Antibody mutations against a Streptomyces ANTAR domain-containing protein

Target sequence: MESHPSIDQARGMLMTLGPCTADEAWEILVEVSQHSNTKLRAVAEELIATTEGEPLPTPVRVALGEALRRRRAATG

Starting antibody Fv, numbered sequentially along each chain: VH: QVQLQESGGGLVQPRGSLKLSCAASGFTSSDYALNWVRQAPGKGLEWVARIRSKKRNYATYYADSVRDRFTISRDDSQSMLYLQMNNLKTEDTGIYYCVRGNKKGAFDYWGQGTTLTVSS VL: DIQLTQSPSSLAVSAGEKVTMNCKSSQNLNLLPNLPLHLAWYRQKPGQSPKLLIYWASNRESGVPDRFTGSGSGTDFTLTISSVQAEDLAVYYCKQSLTWYTFGGGTKLEIK

Predicted complex (target, then binder):
Amino acid sequence: MESHPSIDQARGMLMTLGPCTADEAWEILVEVSQHSNTKLRAVAEELIATTEGEPLPTPVRVALGEALRRRRAATG
Amino acid sequence: QVQLQESGGGLVQPRGSLKLSCAASGFTSSDYALNWVRQAPGKGLEWVARIRSKKRNYATYYADSVRDRFTISRDDSQSMLYLQMNNLKTEDTGIYYCVRGNKKGAFDYWGQGTTLTVSS
Amino acid sequence: DIQLTQSPSSLAVSAGEKVTMNCKSSQNLNLLPNLPLHLAWYRQKPGQSPKLLIYWASNRESGVPDRFTGSGSGTDFTLTISSVQAEDLAVYYCKQSLTWYTFGGGTKLEIK
């Protein structure tokens, strides 16, 4: 398995900003990728780009919001 | 002294085509995302298209209202931004602004605009 | 998509008065607690291009007078002009950049 620096960076962002565990951050990225029909590396790159002023594509934002909301409800 | 200067507007019949240009100066254009924003007569502002910086592989994005009809492009060697507009409709009438995006998610510099009129 | 509704659509005040105008987002702009709020304010004077006033909801762009104050979070944002001057005659637009770009319909400020 090859290293994916952008995926690691996006996980770190989610761990800090969520907050969440490393495993939860991975699960969020995978869920966003599946539900937005966007490759995992591309999801990670879009998330990193927001720190530099880029907006999110709508499918990615919607999928991310749902993934975060679901996890907040589960920790209740 | 960041400057953006649009040109190429004019009167076009419906279903016609026109290409807008924007000359950028006072900054390294390849470092910035560039956009087109339009304003219909007496109306508000509408984002039209964005082309990302060189770091972001010049990726392009479009508002739904213009997708498949408009093409944004850039030539950083000449510090130019373009908007090719095809299959024009009367609702495309308005002032078109060349706009620089920044790292704060804001549009920090705007050109003076060029006017497109789509009328039979 | 995220819609922005500005109110009032227009108002007229005397010079020196305080003005508050509102921008309401159809969706919460606080996607993550520590991400900046991607809400900006622009001023468009008659016959001119828009000019950036406020970014990240509350930060003034360089060169913007301190009488302009942005505030708000979530879905509700305000722009306040503490002592309106004649040169503040303009239409004011809010814009979100969380997902693509949406502008509000504008608030037209007139000076009596």

Every structure here is a computed model, and every binding outcome is a prediction from such models rather than a measurement.

1. In the starting design, heavy-chain Lys103 rests against target Glu52 and bonds to the Gly53 backbone, while light-chain Leu98 bonds to the target Leu56 backbone and leans on Arg61. What does heavy-chain Lys103Gly + light-chain Leu98Tyr do? Prediction: Computed binding goes down sharply, and no reliable complex emerges. Glycine may loosen the loop or tyrosine may crowd Arg61. The starting design remains the working design.

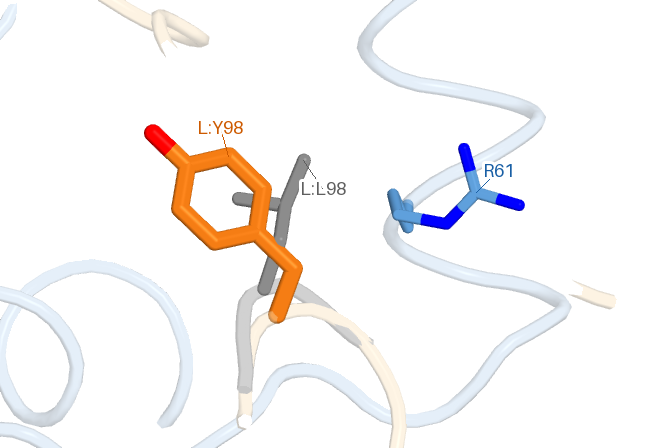
Light-chain Leu98Tyr beside target Arg61, with the old side chain gray, the new one orange and target residues blue. Each close-up shows one of several predicted models, with close polar atoms joined by dashes; some don't hold up in repeat predictions, and the text doesn't count them.

2. Heavy-chain Lys55 forms a salt bridge with target Glu52, and light-chain Ser97 grazes target Pro55. How does heavy-chain Lys55His + light-chain Ser97Val fare? Prediction: Computed binding is about level. Histidine gives up the salt bridge while valine settles against Pro55, so a loss and a gain may cancel. Neither mutation is kept.

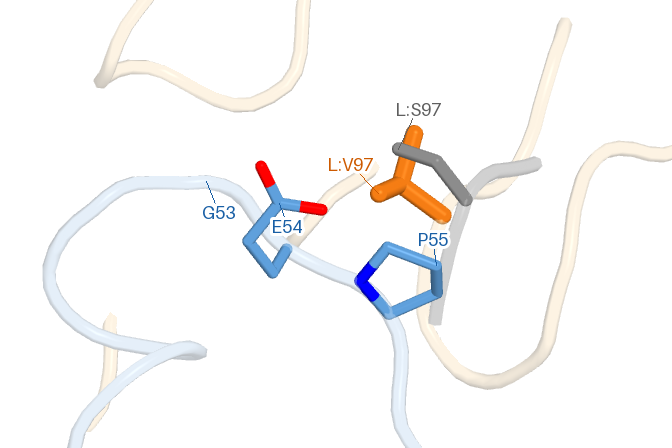
Light-chain Ser97Val with target Gly53, Glu54 and Pro55.

3. Heavy-chain Ala33 lies at the edge of target Glu54. Light-chain Thr99 hydrogen-bonds to target Leu56 and Thr58 and touches Arg61. What follows from heavy-chain Ala33Glu + light-chain Thr99Trp? Prediction: The variant comes out far behind, with no dependable placement, and is dropped. Glutamate could repel Glu54, and tryptophan is probably too bulky for threonine's niche.

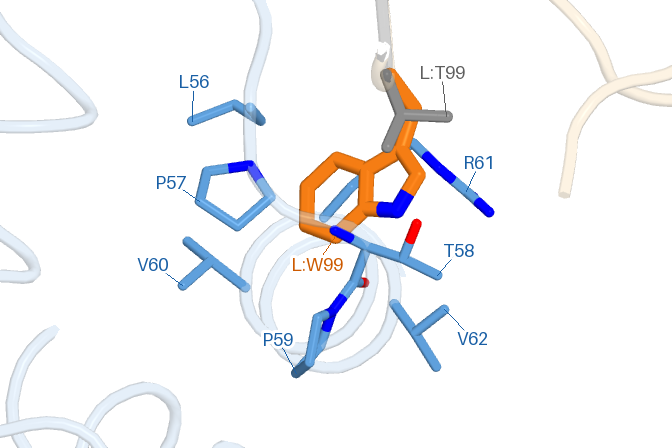
Light-chain Thr99Trp laid onto the earlier design's pose, with target Leu56 through Val62.

4. Light-chain Asn34 touches target Leu17, and light-chain Trp100 lies against target Pro55 and Pro57. What about light-chain Asn34Arg + Trp100Thr? Prediction: The modelled interface improves. Arg34 bonds backbone to backbone with Leu17 and extends to target Pro19. Thr100 only brushes Pro55 and Leu56, but heavy-chain Arg50 now meets Pro55; light-chain Ile2 loses target Arg61. The firmer hold around Leu17 may explain the gain, though neither mutation is tried alone. This becomes the working design.

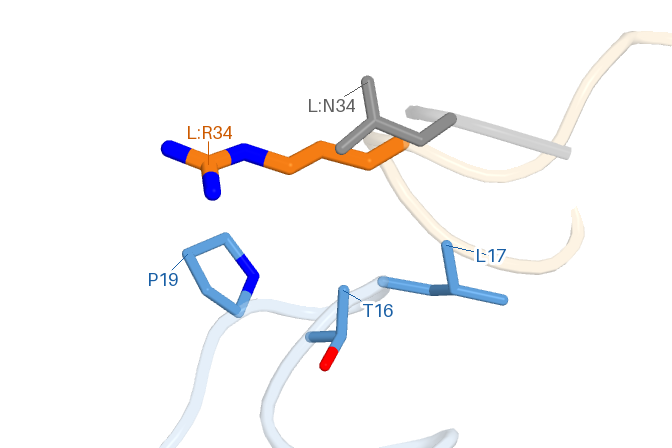
Light-chain Asn34Arg with target Thr16, Leu17 and Pro19.

5. Heavy-chain Arg52 forms salt bridges with target Glu46 and Glu54, and light-chain Tyr101 rests on target Pro55. Where does heavy-chain Arg52Phe + light-chain Tyr101Asp lead? Prediction: Computed binding goes down steeply, leaving the docking uncertain. Removing a positive charge and adding a negative one probably suits this acidic patch poorly, and Pro55 loses its aromatic partner. The working design stands.

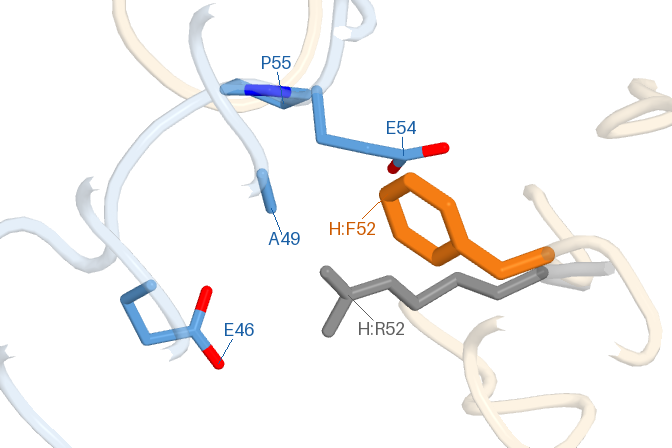
Heavy-chain Arg52Phe laid onto the earlier design's pose, with target Glu46, Ala49, Glu54 and Pro55.

6. Light-chain Leu32 nestles among target Leu14, Leu17 and Leu68, while light-chain Arg34 holds Leu17 and Pro19. What is the effect of light-chain Leu32Gln + Arg34Pro? Prediction: The pair is predicted to diminish binding greatly and is discarded. Both new residues touch only Leu17, and light-chain Pro33 loses target Gly18. Polar glutamine likely suits the leucine cluster poorly, and proline has no backbone NH to donate a hydrogen bond.

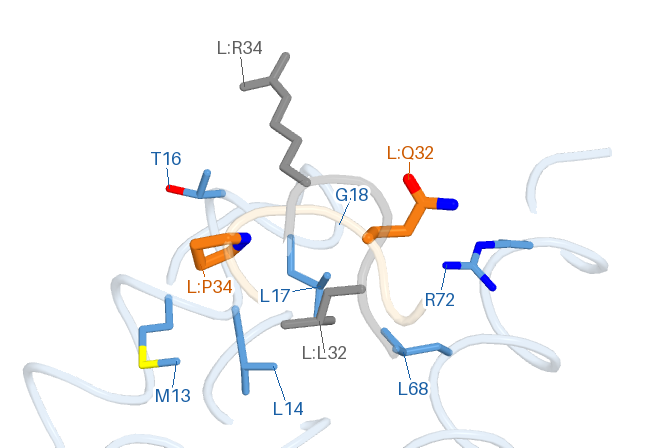
Light-chain Leu32Gln + Arg34Pro with target Met13, Leu14, Thr16, Leu17, Gly18, Leu68 and Arg72.

7. Heavy-chain Gly105 skims target Gly53, and light-chain Thr100 skims target Pro55 and Leu56. How does heavy-chain Gly105Asn + light-chain Thr100Gly compare? Prediction: Computed binding is essentially unchanged, and neither mutation is adopted. Asn105 sits against Gly53, but heavy-chain Lys103 loses its backbone bond there, perhaps an even trade. Gly100 keeps the same faint contacts, suggesting that threonine's side chain contributes little.

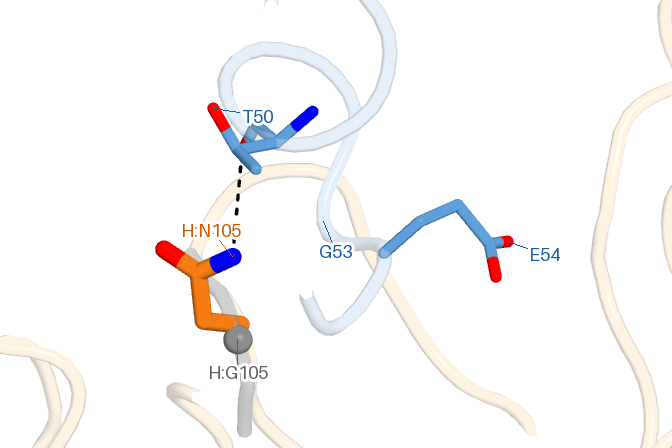
Heavy-chain Gly105Asn with target Thr50, Gly53 and Glu54.

8. Heavy-chain Arg52 pairs with target Glu46 and Glu54, and light-chain Arg34 lies along target Leu17 and Pro19. What happens with heavy-chain Arg52Lys + light-chain Arg34Leu? Prediction: The variant comes out behind and is set aside. Leu34 preserves arginine's contacts, whereas Lys52 touches Glu54 without forming the salt bridges. That points toward position 52, where arginine's longer reach and broad charged tip may matter.

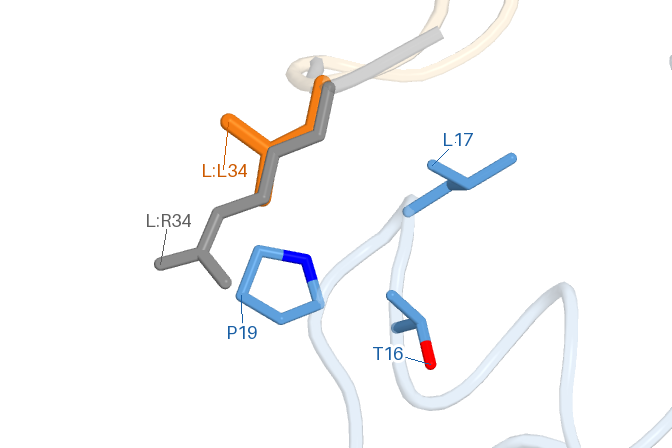
Light-chain Arg34Leu with target Thr16, Leu17 and Pro19.

9. Heavy-chain Gly105 sits at the fringe of target Gly53, and light-chain Arg34 spans target Leu17 and Pro19. What comes of heavy-chain Gly105Gln + light-chain Arg34Ser? Prediction: The modelled interface deteriorates markedly, so the working design stays. Gln105 meets Gly53, while heavy-chain Lys103 again loses its bond there. Ser34 bonds to the Leu17 backbone but no longer covers Leu17 or Pro19. Light-chain Leu32 and Pro33 lose target Leu14 and Gly18, despite some new contacts elsewhere. Since Asn105 was tolerated, the short serine is the likelier cause.

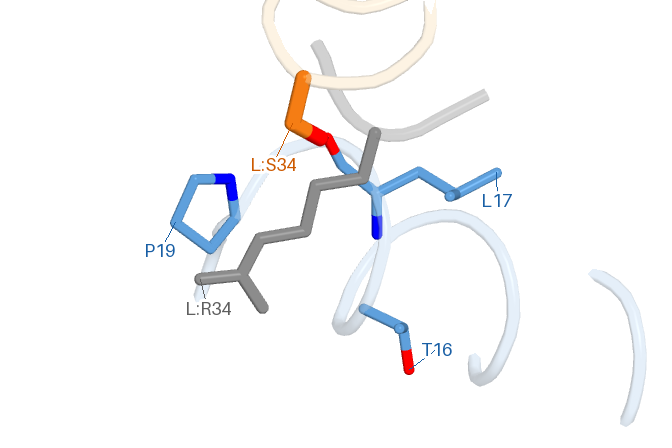
Light-chain Arg34Ser with target Thr16, Leu17 and Pro19.

10. Light-chain Leu31 touches target Leu56 and Leu64, and light-chain Leu98 contacts target Leu56 and Arg61. What does light-chain Leu31Phe + Leu98Glu bring? Prediction: Computed binding goes down a long way, and both mutations are left behind. Phe31 keeps its leucine neighbours and adds Arg61. Glu98 retains the backbone bond to Leu56 but neither rests on Arg61 nor forms a salt bridge with it. A charge near this greasy surface may be costly, or the ring may intrude.

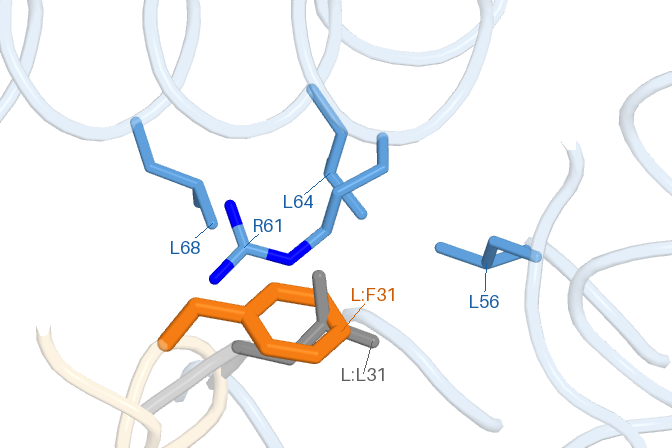
Light-chain Leu31Phe with target Leu56, Arg61, Leu64 and Leu68.

11. Heavy-chain Arg50 forms a salt bridge with target Glu54 and touches Pro55; light-chain Ser97 is marginally in contact with both. How does heavy-chain Arg50Ser + light-chain Ser97Glu perform? Prediction: It is predicted to diminish binding and is not kept. Ser50 has no lasting target contact, and Glu97 only grazes Pro55. New hydrogen bonds from heavy-chain Arg52 to target Pro55 and heavy-chain Tyr61 to target Glu46 apparently cannot offset the lost salt bridge and added negative charge.

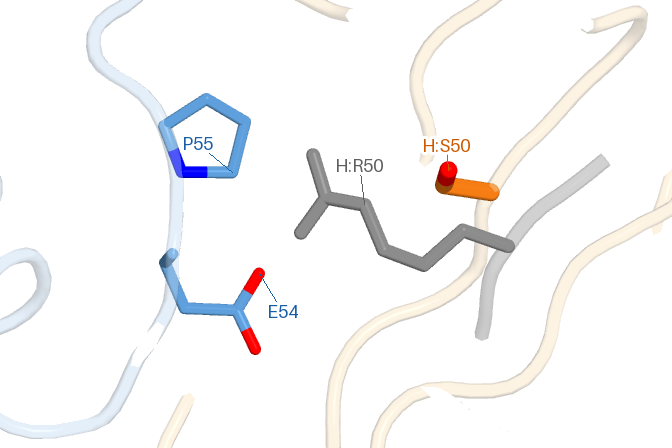
Heavy-chain Arg50Ser with target Glu54 and Pro55.

12. Heavy-chain Arg50 engages target Glu54 and Pro55, and light-chain Thr99 leans on target Arg61. What results from heavy-chain Arg50Ile + light-chain Thr99Ile? Prediction: The variant falls far behind, with no trustworthy binding arrangement, and is dropped. Isoleucine offers neither a charge for Glu54 nor a hydroxyl for the target loop, and either loss could matter.

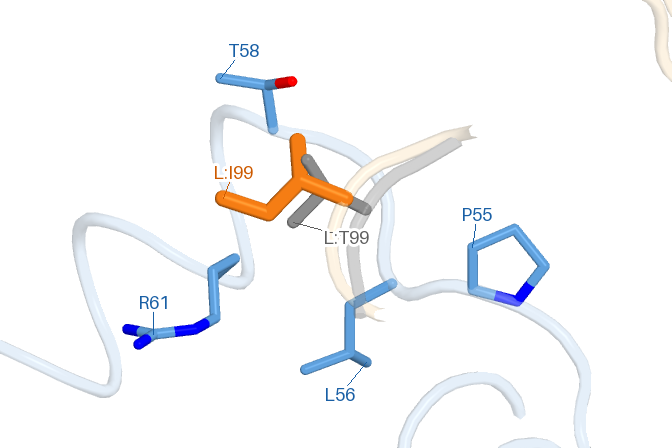
Light-chain Thr99Ile with target Pro55, Leu56, Thr58 and Arg61.

13. Light-chain Leu31 lies against target Leu56 and Leu64, and light-chain Pro33 against target Gly18. What does light-chain Leu31His + Pro33His do? Prediction: Computed binding goes down heavily, and the antibody cannot be placed with confidence. A polar ring at 31 plausibly mismatches the target leucines, though His33 may contribute. The working design is unchanged.

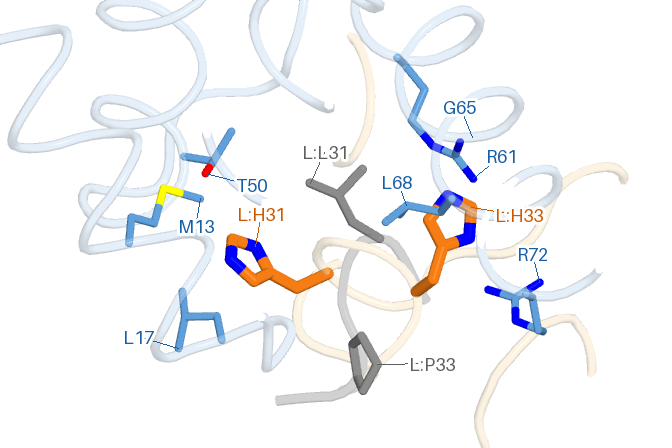
Light-chain Leu31His + Pro33His laid onto the earlier design's pose, with target Met13, Leu17, Thr50, Arg61, Gly65, Leu68 and Arg72.

14. Heavy-chain Gly101 has no regular target contact, and light-chain Pro33 touches target Gly18. What about heavy-chain Gly101Ala + light-chain Pro33Lys? Prediction: The pair is predicted to boost binding and becomes the working design. Lys33 makes backbone hydrogen bonds with target Leu17 and Gly18 and reaches Pro19. Light-chain Leu32 gains Gly18, and heavy-chain Arg56 gains a salt bridge to target Glu54. Replacing proline frees a backbone NH, which may help, although His33 had one too. Ala101 stays clear of the target, so any effect it has is probably indirect.

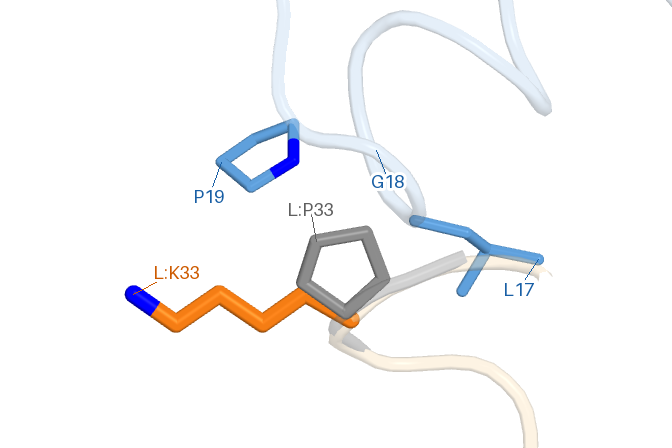
Light-chain Pro33Lys with target Leu17, Gly18 and Pro19.

15. Heavy-chain Arg50 holds target Glu54 and Pro55, while heavy-chain Asn102 brushes target Glu52 and Gly53. How does heavy-chain Arg50Leu + Asn102Leu fare? Prediction: The modelled interface deteriorates severely, and the variant is discarded. Neither leucine stays in contact with the target, and heavy-chain Lys55 and Arg56 lose their salt bridges to Glu52. Arg50 may help anchor this whole charged network, although it is never changed alone.

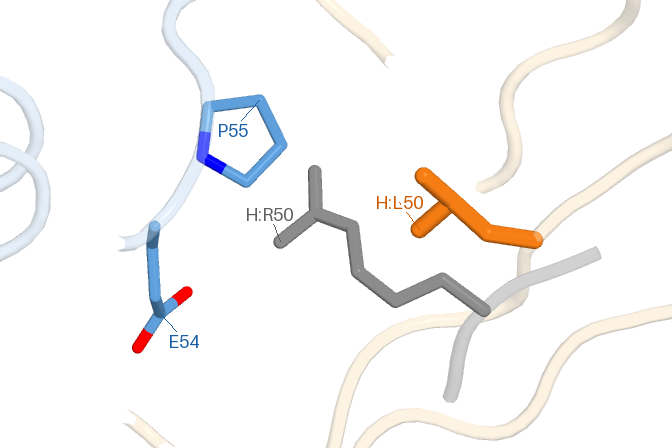
Heavy-chain Arg50Leu with target Glu54 and Pro55.

16. Light-chain Leu35 only just reaches target Leu17, Thr50 and Thr51. Light-chain Thr99 hydrogen-bonds to target Leu56 and Thr58 and touches Arg61. What follows from light-chain Leu35Met + Thr99Ser? Prediction: Computed binding goes up, and both mutations are kept. Met35 settles against Thr50. Ser99 retains the Leu56 bond and hydrogen-bonds to Arg61 instead of Thr58, taking over a partner that light-chain Gln27 loses. Light-chain Ile2 regains Arg61 and Leu31 reaches target Leu68, while heavy-chain Arg56 lets go of target Glu54. Flexible methionine and a smaller hydroxyl-bearing residue may allow a closer fit.

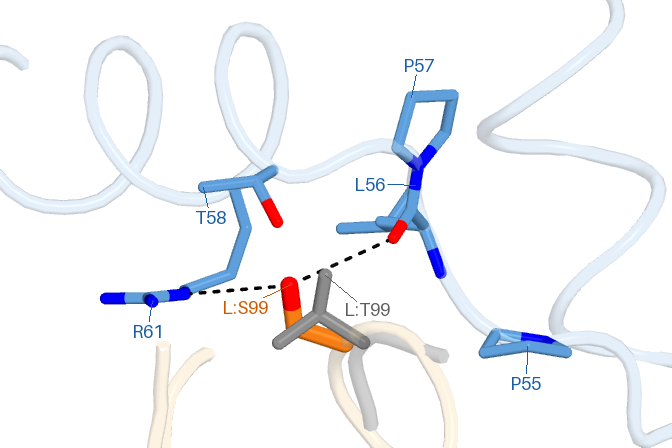
Light-chain Thr99Ser with target Pro55, Leu56, Pro57, Thr58 and Arg61.

The best design overall is variant 16, carrying heavy-chain Gly101Ala and light-chain Pro33Lys + Asn34Arg + Leu35Met + Thr99Ser + Trp100Thr. It comes out far ahead of the start in the prediction, with a confidently modelled interface.

Final sequence: VH: QVQLQESGGGLVQPRGSLKLSCAASGFTSSDYALNWVRQAPGKGLEWVARIRSKKRNYATYYADSVRDRFTISRDDSQSMLYLQMNNLKTEDTGIYYCVRANKKGAFDYWGQGTTLTVSS VL: DIQLTQSPSSLAVSAGEKVTMNCKSSQNLNLLKRMPLHLAWYRQKPGQSPKLLIYWASNRESGVPDRFTGSGSGTDFTLTISSVQAEDLAVYYCKQSLSTYTFGGGTKLEIK

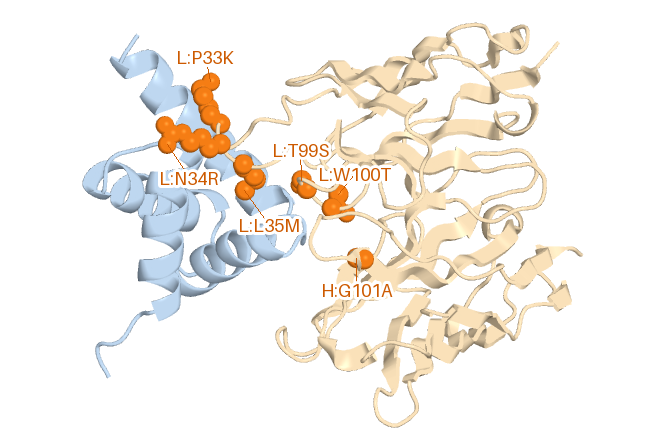
The whole final complex, with the target pale blue, the binder pale orange and side chains that differ from the start as orange spheres.

What does this target want from a binder? With mutations tried only in pairs, individual preferences remain inferences. Facing target Glu46, Glu52 and Glu54, the predictions favor positive charge, especially arginine at heavy-chain 50 and 52, supported by Lys55, Arg56 and the backbone bond from Lys103 to target Gly53.

Against the target's leucine patch, they favor light-chain Leu31 and Leu32. Long side chains at light-chain 33 and 34 accompany backbone bonds to target Leu17 and Gly18, although Lys33 ends up near the like charge of target Arg72. Light-chain Met35 suits target Thr50.

Along target Pro55 to Arg61, they favor light-chain Leu98, a small hydroxyl-bearing residue at 99 and Tyr101, while position 100 needs little bulk. They disfavor acidic residues near target Glu54, polar ones against the leucines, proline or serine at light-chain 34, and large hydrophobic side chains at light-chain 99.